Scientist: The target is an ImmA/IrrE family metallo-endopeptidase from Kocuria, and the binder is a nanobody.

Target sequence: MFGPWAITHERGIEVIRLPLRHLSGYTDGRRIWLDQHLTATEARCTLTHELIHLARGHDQHQPPAVEDRVRADTARLLVPWAAITAQAGSQLNTWHLA

Starting nanobody, both chains numbered sequentially: QVQLQESGGGLVQPGGSLRLSCAASGDISGIAYVGWYRQAPGHQRELVAVKLSDRHTEYTESVKGRFTISRDNARKMVYLQMNSLKPEDTAVYYCNAGRPIADSEYGGNIQYWGQGTQVTVSS

Computed backbone of the complex, before any changes:
């Protein structure tokens, strides 16, 4: 299972919780800031989103199409691998997950 | 250790302006954000403005367009320019800064607070 908090520890990425008014999360390409009022689930999602930005070198606002791709990739990373495997359960013979 | 000291509060008429200053001392090298909070009698302390980076600043809606937070790292100063003041802006204003906690599993930070400066807006 994808663990965004473990990645921050492994990579030495500083994450700061504080009240934010207009964003759930933010990155400047070095640090990540998250709204302190996010639930654990929301924080996991938002942190993953910001980590993708950081991994792609985004250090400022991105166009809507880029943001849409990051949101889609966030969802893909957060879907449990077991759930993806279970979707394939009726076809157990030769295909496998990449 | 970081120490914060506010100044610049006072009594002002509605429509007036004040500039709050916050002097930081100690090791500020790891500070990840600076901000201003306020607390009116009988209310919880609320965020007024926060500056995360050179390119990202947030304000509570009631002060947007009237207040400006700025930071001068060379002088170790944080400012809050307050224009078009209203009676509802009356509060004690606190300077705030945060530093990431090393090894925090969930993004905790060490916060530093000033002692506060009173702003009173009355006709």
């Amino acid at each position: 299972m994808f663990g965004p908090w473990a990645i921050t520890h492994e990579r030495g990425i500083e994450v700061i919780r504080l009240p934010l008014r207009h964003l759930s999360g933010y990155t400047d390409g070095r640090r990540i800031w998250l709204d302190q009022h996010l639930t654990a689930t929301e924080a996991r999602c938002t942190l993953t989103h910001e980590l993708i930005h950081l991994a792609r070198g985004h250090d400022q606002h991105q166009p809507p199409a880029v943001e849409d791709r990051v949101r889609a990739d966030t969802a893909r990373l957060l879907v449990p691998w077991a759930a993806i495997t279970a979707q394939a359960g009726s076809q157990l013979n030769t295909w496998h997950l990449a | 250790q970081v120490q914060l000291q506010e100044s610049g509060g006072g009594l002002v008429q509605p429509g007036g302006s004040l500039r709050l200053s916050c002097a930081a001392s100690g090791d500020i090298s790891g500070i990840a954000y600076v901000g201003w909070y306020r607390q009116a009698p009988g209310h919880q302390r609320e965020l007024v403005a926060v500056k995360l980076s050179d390119r990202h600043t947030e304000y509570t809606e009631s002060v947007k367009g009237r207040f400006t937070i700025s930071r001068d790292n060379a002088r170790k100063m944080v400012y809050l320019q307050m224009n078009s003041l209203k009676p509802e802006d009356t509060a004690v204003y606190y300077c705030n800064a945060g530093r990431p906690i090393a090894d925090s599993e969930y993004g905790g930070n060490i916060q530093y607070w000033g002692q506060g400066t009173q702003v009173t807006v009355s006709s």

Structures and outcomes here are all computed: a structure prediction model judges each interface, and no experiment has confirmed any of it. If we swap in the H56->F/E58->L mutant, does the binder hold onto the target any differently?

Colleague: Both residues are in CDR2. H56 rests against the target's L23 and Y26. E58 lies along L20, R21 and H22, and its side chain hydrogen-bonds to the backbone of R21 and H22. The prediction is yes, it loses hold, so the start remains the incumbent. The mutant's placement is too uncertain to read new contacts. One likely factor is that leucine can't replace glutamate's hydrogen bonds or its charge beside R21, but the two changes aren't separated.

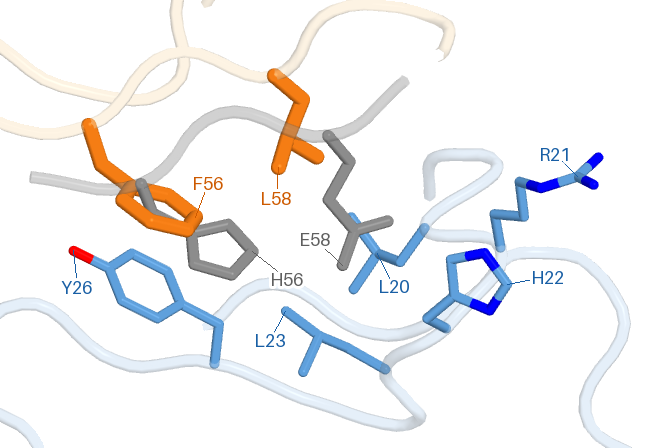
Close-up of H56->F/E58->L, old side chains gray, new ones orange, and the target's L20, R21, H22, L23 and Y26 blue. Each close-up shows one of several predicted models, with close polar atoms joined by dashes; some don't hold up in repeat predictions, and the text doesn't count them.

Scientist: Should S53->G/E105->P go into the affinity-maturation round?

Colleague: S53, in CDR2, contacts and hydrogen-bonds to the target's Y26. E105, in CDR3, only comes near W5 and H9. Yes, the pair is predicted to boost binding, and both changes carry forward into the new incumbent. The contacts don't explain why. G53 gives up the Y26 bond and just grazes R31 and W33, while P105 sits much as E105 did. In CDR1, the backbone bonds from G30 and I31 to R31 disappear, and A32 shifts from R31 to W33.

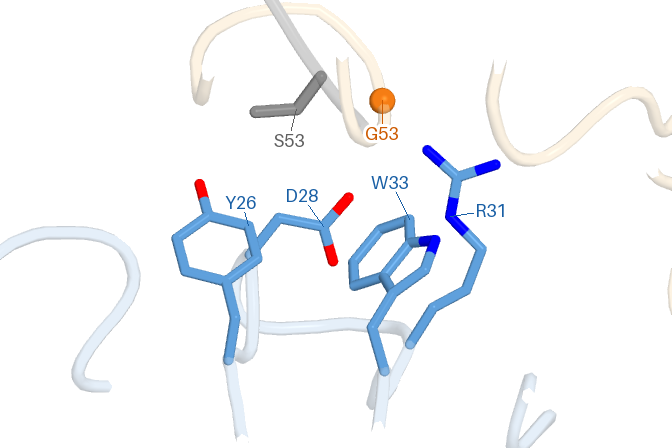
Close-up of S53->G with the target's Y26, D28, R31 and W33.

Scientist: Is the P100->H mutant worth synthesizing if my goal is tighter binding?

Colleague: P100, in CDR3, nestles against the target's E14 and I16. Yes, it's likely worth it: binding is predicted to improve, and H100 joins the incumbent. H100 stays against E14, leaves I16, and its side chain hydrogen-bonds to the backbone of V15. That's a plausible reason for the gain, since proline's side chain can't form such a bond. Nearby, the backbone of Y106 now bonds to R17 and that of G108 to V15, while G107 loses its bond with R17.

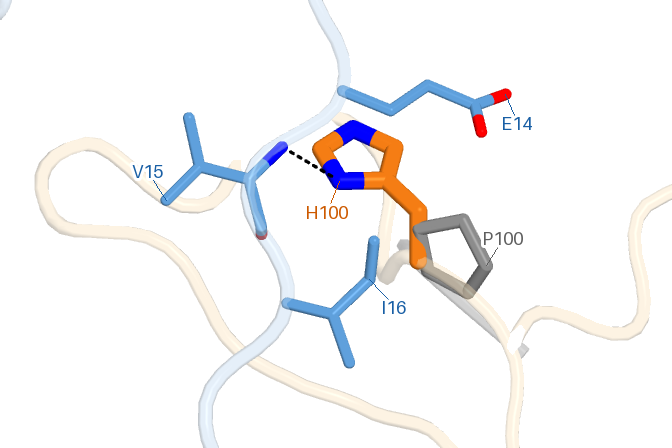
Close-up of P100->H with the target's E14, V15 and I16.

Scientist: Does E58->I/G107->D strengthen or weaken the complex with the target?

Colleague: E58 still has its contacts with L20, R21 and H22 and its two bonds to the target's backbone. G107, in CDR3, skims W5, V15 and R17. The pair is predicted to weaken the complex severely, so the incumbent stays. I58 keeps touching L20 and R21 but can't hydrogen-bond through its side chain, which probably hurts. D107 presses on V15, and the backbone bonds from Y106 and G108 vanish. How much each change costs can't be told.

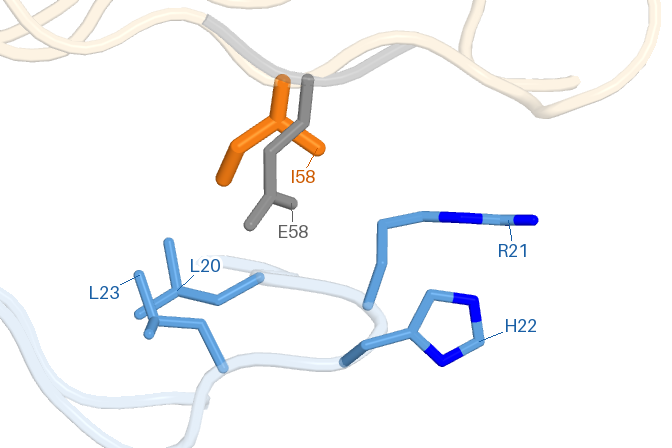
Close-up of E58->I with the target's L20, R21, H22 and L23.

Scientist: What is the net effect on binding when the incumbent is altered to give the H56->N/Y59->P mutant?

Colleague: H56 leans on the target's L23 and Y26, while Y59, at the end of CDR2, is only loosely near R21 and H22. The prediction is a large net loss in binding, and the incumbent stands. No reliable placement emerges for either new residue. Proline restricts the backbone, so it may disturb this stretch of CDR2, but asparagine also gives up histidine's ring, and the two effects can't be split.

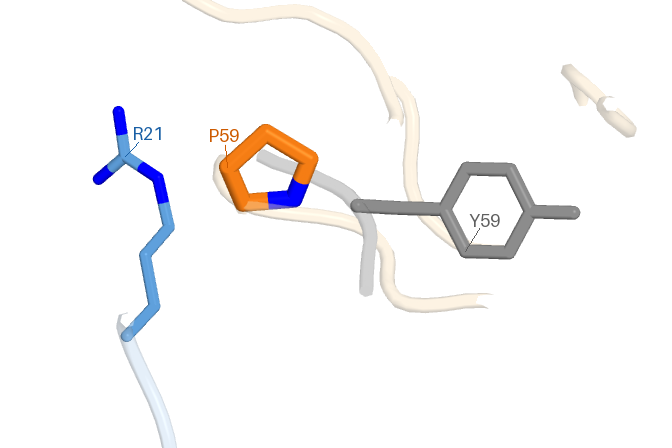
Close-up of Y59->P, the mutant laid onto the earlier design's pose, with the target's R21.

Scientist: Can I order Y33->A/Y59->T without worrying about losing binding?

Colleague: Y33, in CDR1, covers the target's I16 and L18, and Y59 makes its loose approach to R21 and H22. No, binding is predicted to drop, and the incumbent is unchanged. A33 is left with slight contact to L18 and W33, and T59 has no steady contact. E58 picks up L23, but G108 loses its backbone bond with V15. The likely cost is the tyrosine ring over a greasy patch, though Y59->T may contribute.

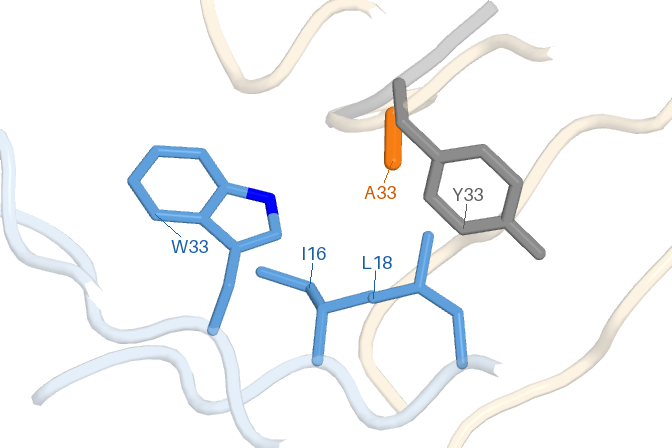
Close-up of Y33->A with the target's I16, L18 and W33.

Scientist: If we swap in E58->Q/H100->P, does the binder hold on any differently?

Colleague: E58 bonds to the backbone of the target's R21 and H22, and H100 to that of V15. Yes, it's predicted to lose hold, and the incumbent stays. Q58 keeps L20, R21 and the R21 backbone bond but drops H22. P100 returns to E14 and I16 without the V15 bond. The backbone pairing also moves, with G107 regaining R17 as G108 loses V15. Fewer side-chain hydrogen bonds may explain the drop, with neither change singled out.

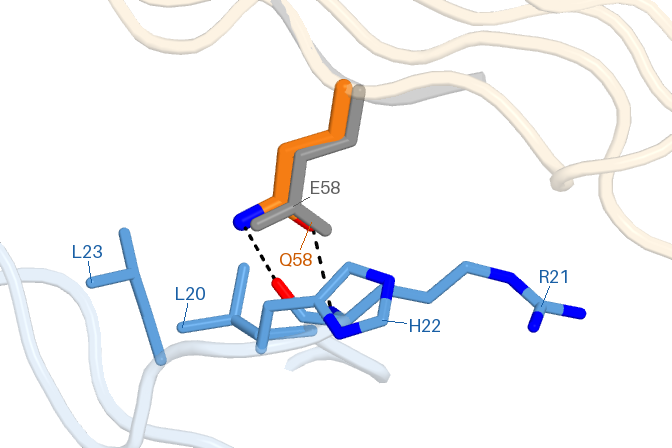
Close-up of E58->Q with the target's L20, R21, H22 and L23.

Scientist: Should V50->T/L52->V go into the affinity-maturation round?

Colleague: Both are in CDR2. V50 is just within reach of the target's L18, while L52 fills a pocket of L18, L20, Y26 and W33. It's optional: predicted binding is about the same, so the changes aren't carried forward. V52 loses only L20, and T50 touches nothing steadily. H100 trades its V15 bond for contact with I16, G108 gains a backbone bond with R17, and N109 rests on R17. Valine is smaller but still hydrophobic, which may be enough here.

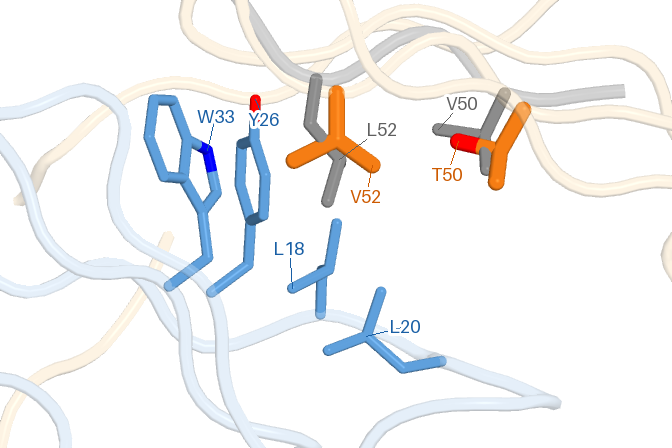
Close-up of V50->T/L52->V with the target's L18, L20, Y26 and W33.

Scientist: Is the S104->D/Y106->R mutant worth synthesizing for tighter binding?

Colleague: Both sit in CDR3. S104 is marginally near the target's H9. Y106 stacks up against W5, and its backbone bonds to R17. No, it's predicted to bind worse, and the incumbent holds its place. D104 has no steady contact, and R106 merely nears R17, losing W5 and the backbone bond. G107 regains its bond with R17, while G108 loses the one with V15. Arginine lacks an aromatic ring for W5 and brings positive charge near R17, a likely penalty, but S104->D is mixed in.

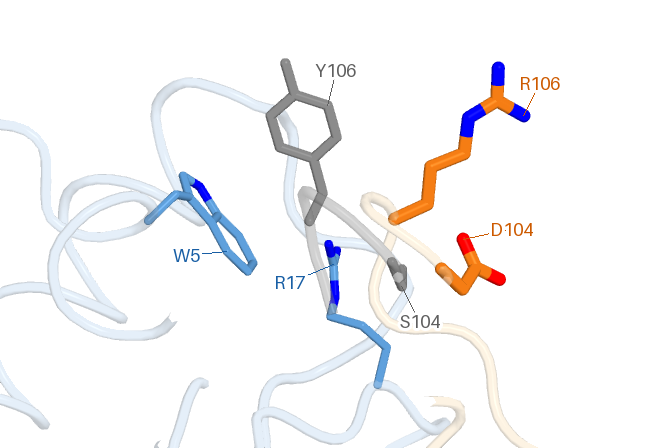
Close-up of S104->D/Y106->R with the target's W5 and R17.

Scientist: Does H100->Y/Y106->L strengthen or weaken the complex?

Colleague: H100 touches the target's E14 and bonds to the V15 backbone, and Y106 keeps its place on W5 with its backbone bonded to R17. The pair is predicted to weaken the complex, leaving the incumbent as it was. Y100 spreads over E14, V15 and I16 but loses the side-chain bond to V15. L106 retains both W5 and R17. Losing histidine's hydrogen bond may outweigh the broader contact, though leucine's lack of an aromatic ring could matter too.

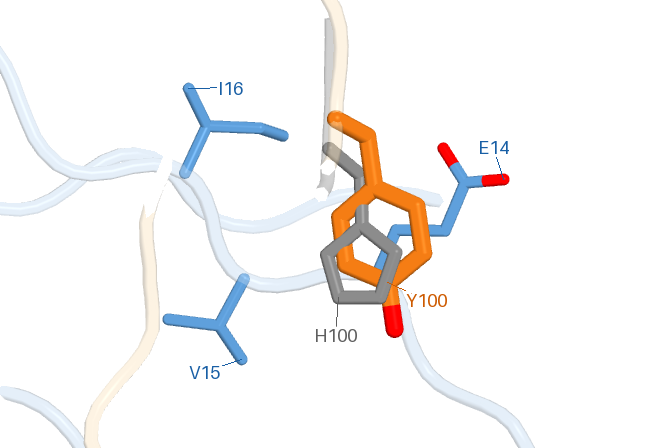
Close-up of H100->Y with the target's E14, V15 and I16.

Scientist: What is the net effect of E58->Q on its own?

Colleague: The old residue is the same glutamate, against the target's L20, R21 and H22 with two backbone bonds. The prediction is a net loss, and the incumbent stays. This time the change stands alone. Q58 keeps R21 and its backbone bond but loses L20, H22 and the second bond, and Y106's backbone lets go of R17. Glutamine is nearly the same size as glutamate but uncharged, so the negative charge beside R21 probably matters.

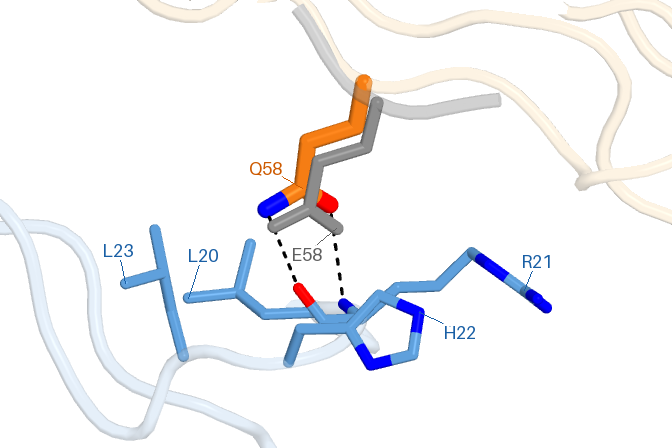
Close-up of E58->Q, as a single change, with the target's L20, R21, H22 and L23.

Scientist: Can I order H100->P/S104->T without worrying about losing binding?

Colleague: H100 contacts the target's E14 and bonds to the V15 backbone, while S104 is only close to H9. No, binding is predicted to drop, so neither change is kept. P100 goes back to E14 and I16, and T104 gains a backbone bond to H9. That extra bond doesn't rescue the mutant. Losing histidine's polar side chain is the likelier cause, but the pair doesn't prove it.

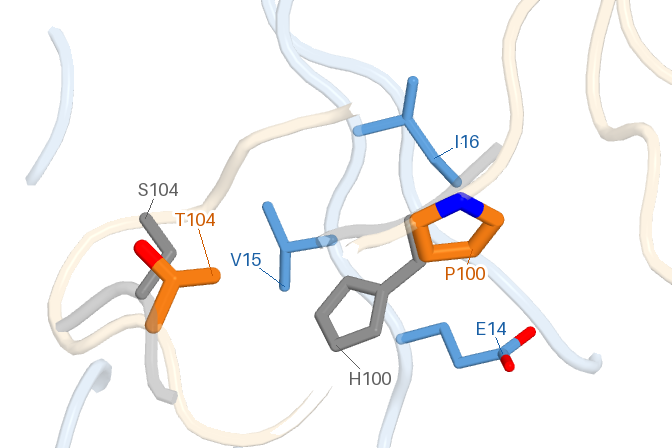
Close-up of H100->P/S104->T with the target's E14, V15 and I16.

Scientist: If we swap in Y106->F, does the binder hold on any differently?

Colleague: Y106 lies on the target's W5, and its backbone bonds to R17. Yes, it's predicted to lose hold, and the incumbent remains. F106 ends up with no steady contact, A32 leaves W33, and G108 loses its bond with V15. The only chemical difference is the hydroxyl, so that polar group seems to matter, but the contacts don't show how.

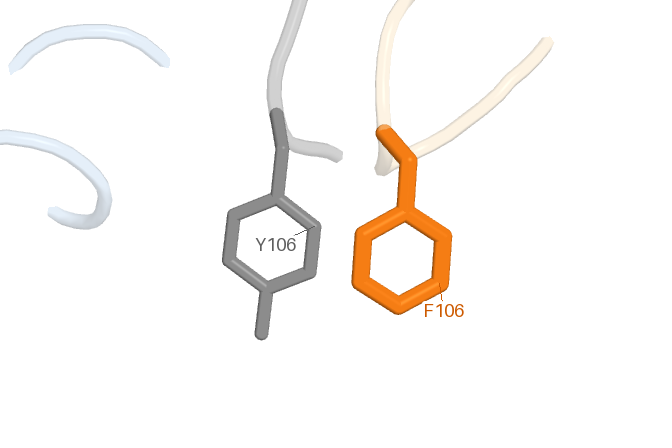
Close-up of Y106->F, the old binder laid onto the new pose, with no target residue close enough to be drawn.

Scientist: Should E58->D/I101->D go into the affinity-maturation round?

Colleague: E58 makes its usual contacts with the target's L20, R21 and H22. I101, in CDR3, has no steady target contact. Yes, the pair is predicted to boost binding, and both changes enter the incumbent. D58 contacts and hydrogen-bonds to H22, giving up L20, R21 and the backbone bonds. D101 still touches nothing, and G108's backbone bond moves from V15 to R17. Aspartate preserves the negative charge at 58, which fits, but the source of the gain isn't isolated.

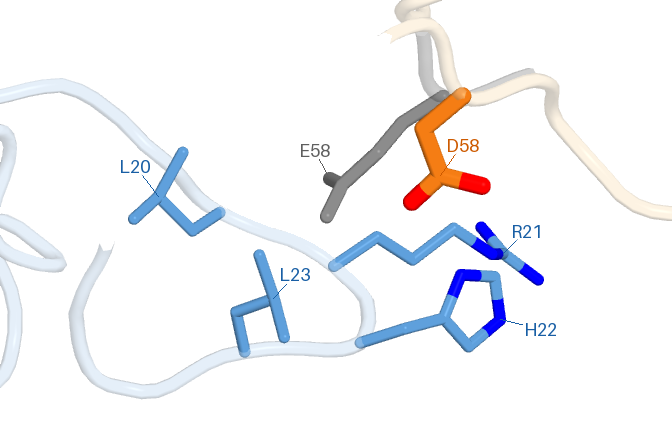
Close-up of E58->D with the target's L20, R21, H22 and L23.

Scientist: Is L52->A worth synthesizing for tighter binding?

Colleague: L52 occupies the pocket of the target's L18, L20, Y26 and W33. Probably not: predicted binding is about the same, and the incumbent keeps its leucine. A52 touches only W33. L47, a framework residue, gains P19, while D58 adds R21 and a side-chain bond to the H22 backbone. Those new contacts may offset the smaller side chain.

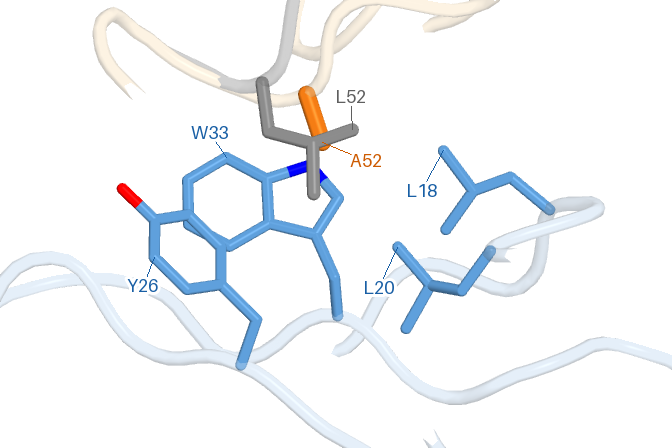
Close-up of L52->A with the target's L18, L20, Y26 and W33.

Scientist: Does L52->G strengthen or weaken the complex?

Colleague: It's the same leucine in the same pocket. The change is predicted to weaken the complex severely, so the incumbent stays. G52 hardly meets Y26 and W33. L47 reaches P19, G53's backbone bonds to Y26, and H56 swaps L23 for L20, but D58 loses H22. Glycine has no side chain to fill the pocket, the probable reason.

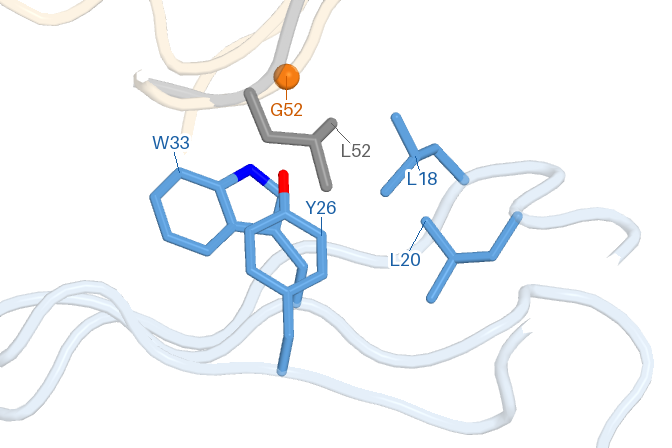
Close-up of L52->G with the target's L18, L20, Y26 and W33.

Scientist: What is the net effect of V50->R/N109->F?

Colleague: V50 is close to the target's L18, and N109, in CDR3, bonds through its side chain to the R17 backbone. The prediction is a net loss, and the incumbent stands. R50 touches L18 and bonds to the P19 backbone, F109 covers I16, R17 and L18, and D58 forms a salt bridge with R21. Against that, N109's bond is gone, A32 loses I16 and its backbone bond to W33, and L52 loses L18. The bulkier side chains may displace those neighbors, with neither change singled out.

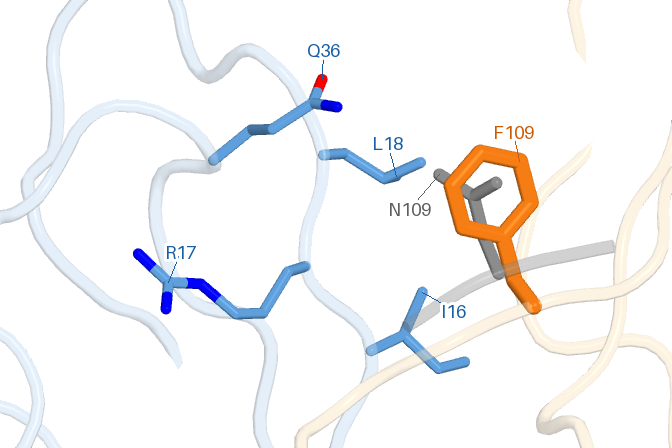
Close-up of N109->F with the target's I16, R17, L18 and Q36.

Scientist: Which design finishes as the overall best?

Colleague: The one carrying S53->G, E58->D, P100->H, I101->D and E105->P. It's predicted to bind far better than the start, with moderate confidence in the modelled interface.

Final design: QVQLQESGGGLVQPGGSLRLSCAASGDISGIAYVGWYRQAPGHQRELVAVKLGDRHTDYTESVKGRFTISRDNARKMVYLQMNSLKPEDTAVYYCNAGRHDADSPYGGNIQYWGQGTQVTVSS

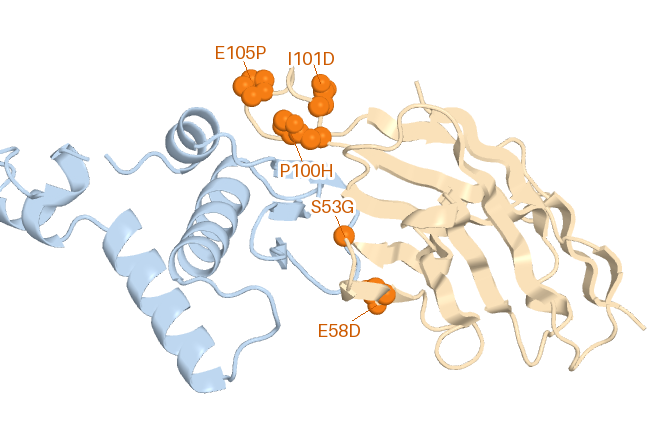
The whole final complex, target pale blue and binder pale orange, with the side chains that differ from the start as orange spheres.

Scientist: So what does this target want from a binder?

Colleague: The predictions favor a hydrophobic side chain at 52, facing L18, L20, Y26 and W33. Leucine isn't essential, since alanine alone and valine in a pair hold steady, but glycine should be avoided. At 58, near R21 and H22, they favor an acid. Glutamine alone does worse, and leucine and isoleucine appear only in losing pairs.

At 106, beside W5, keep tyrosine: even phenylalanine costs binding. At 100, by E14 and V15, histidine is favored over proline, while tyrosine was tried only alongside Y106->L.

Other lessons are looser because changes came together. Keeping Y33's ring over I16 and L18 and N109's polar side chain at R17 looks prudent, as does leaving H56, Y59 and G107 alone. G53 with P105 is favored as a pair, and D101 only in company with D58. Finally, added contacts alone are a poor guide: several mutants gain some and are still predicted to bind worse.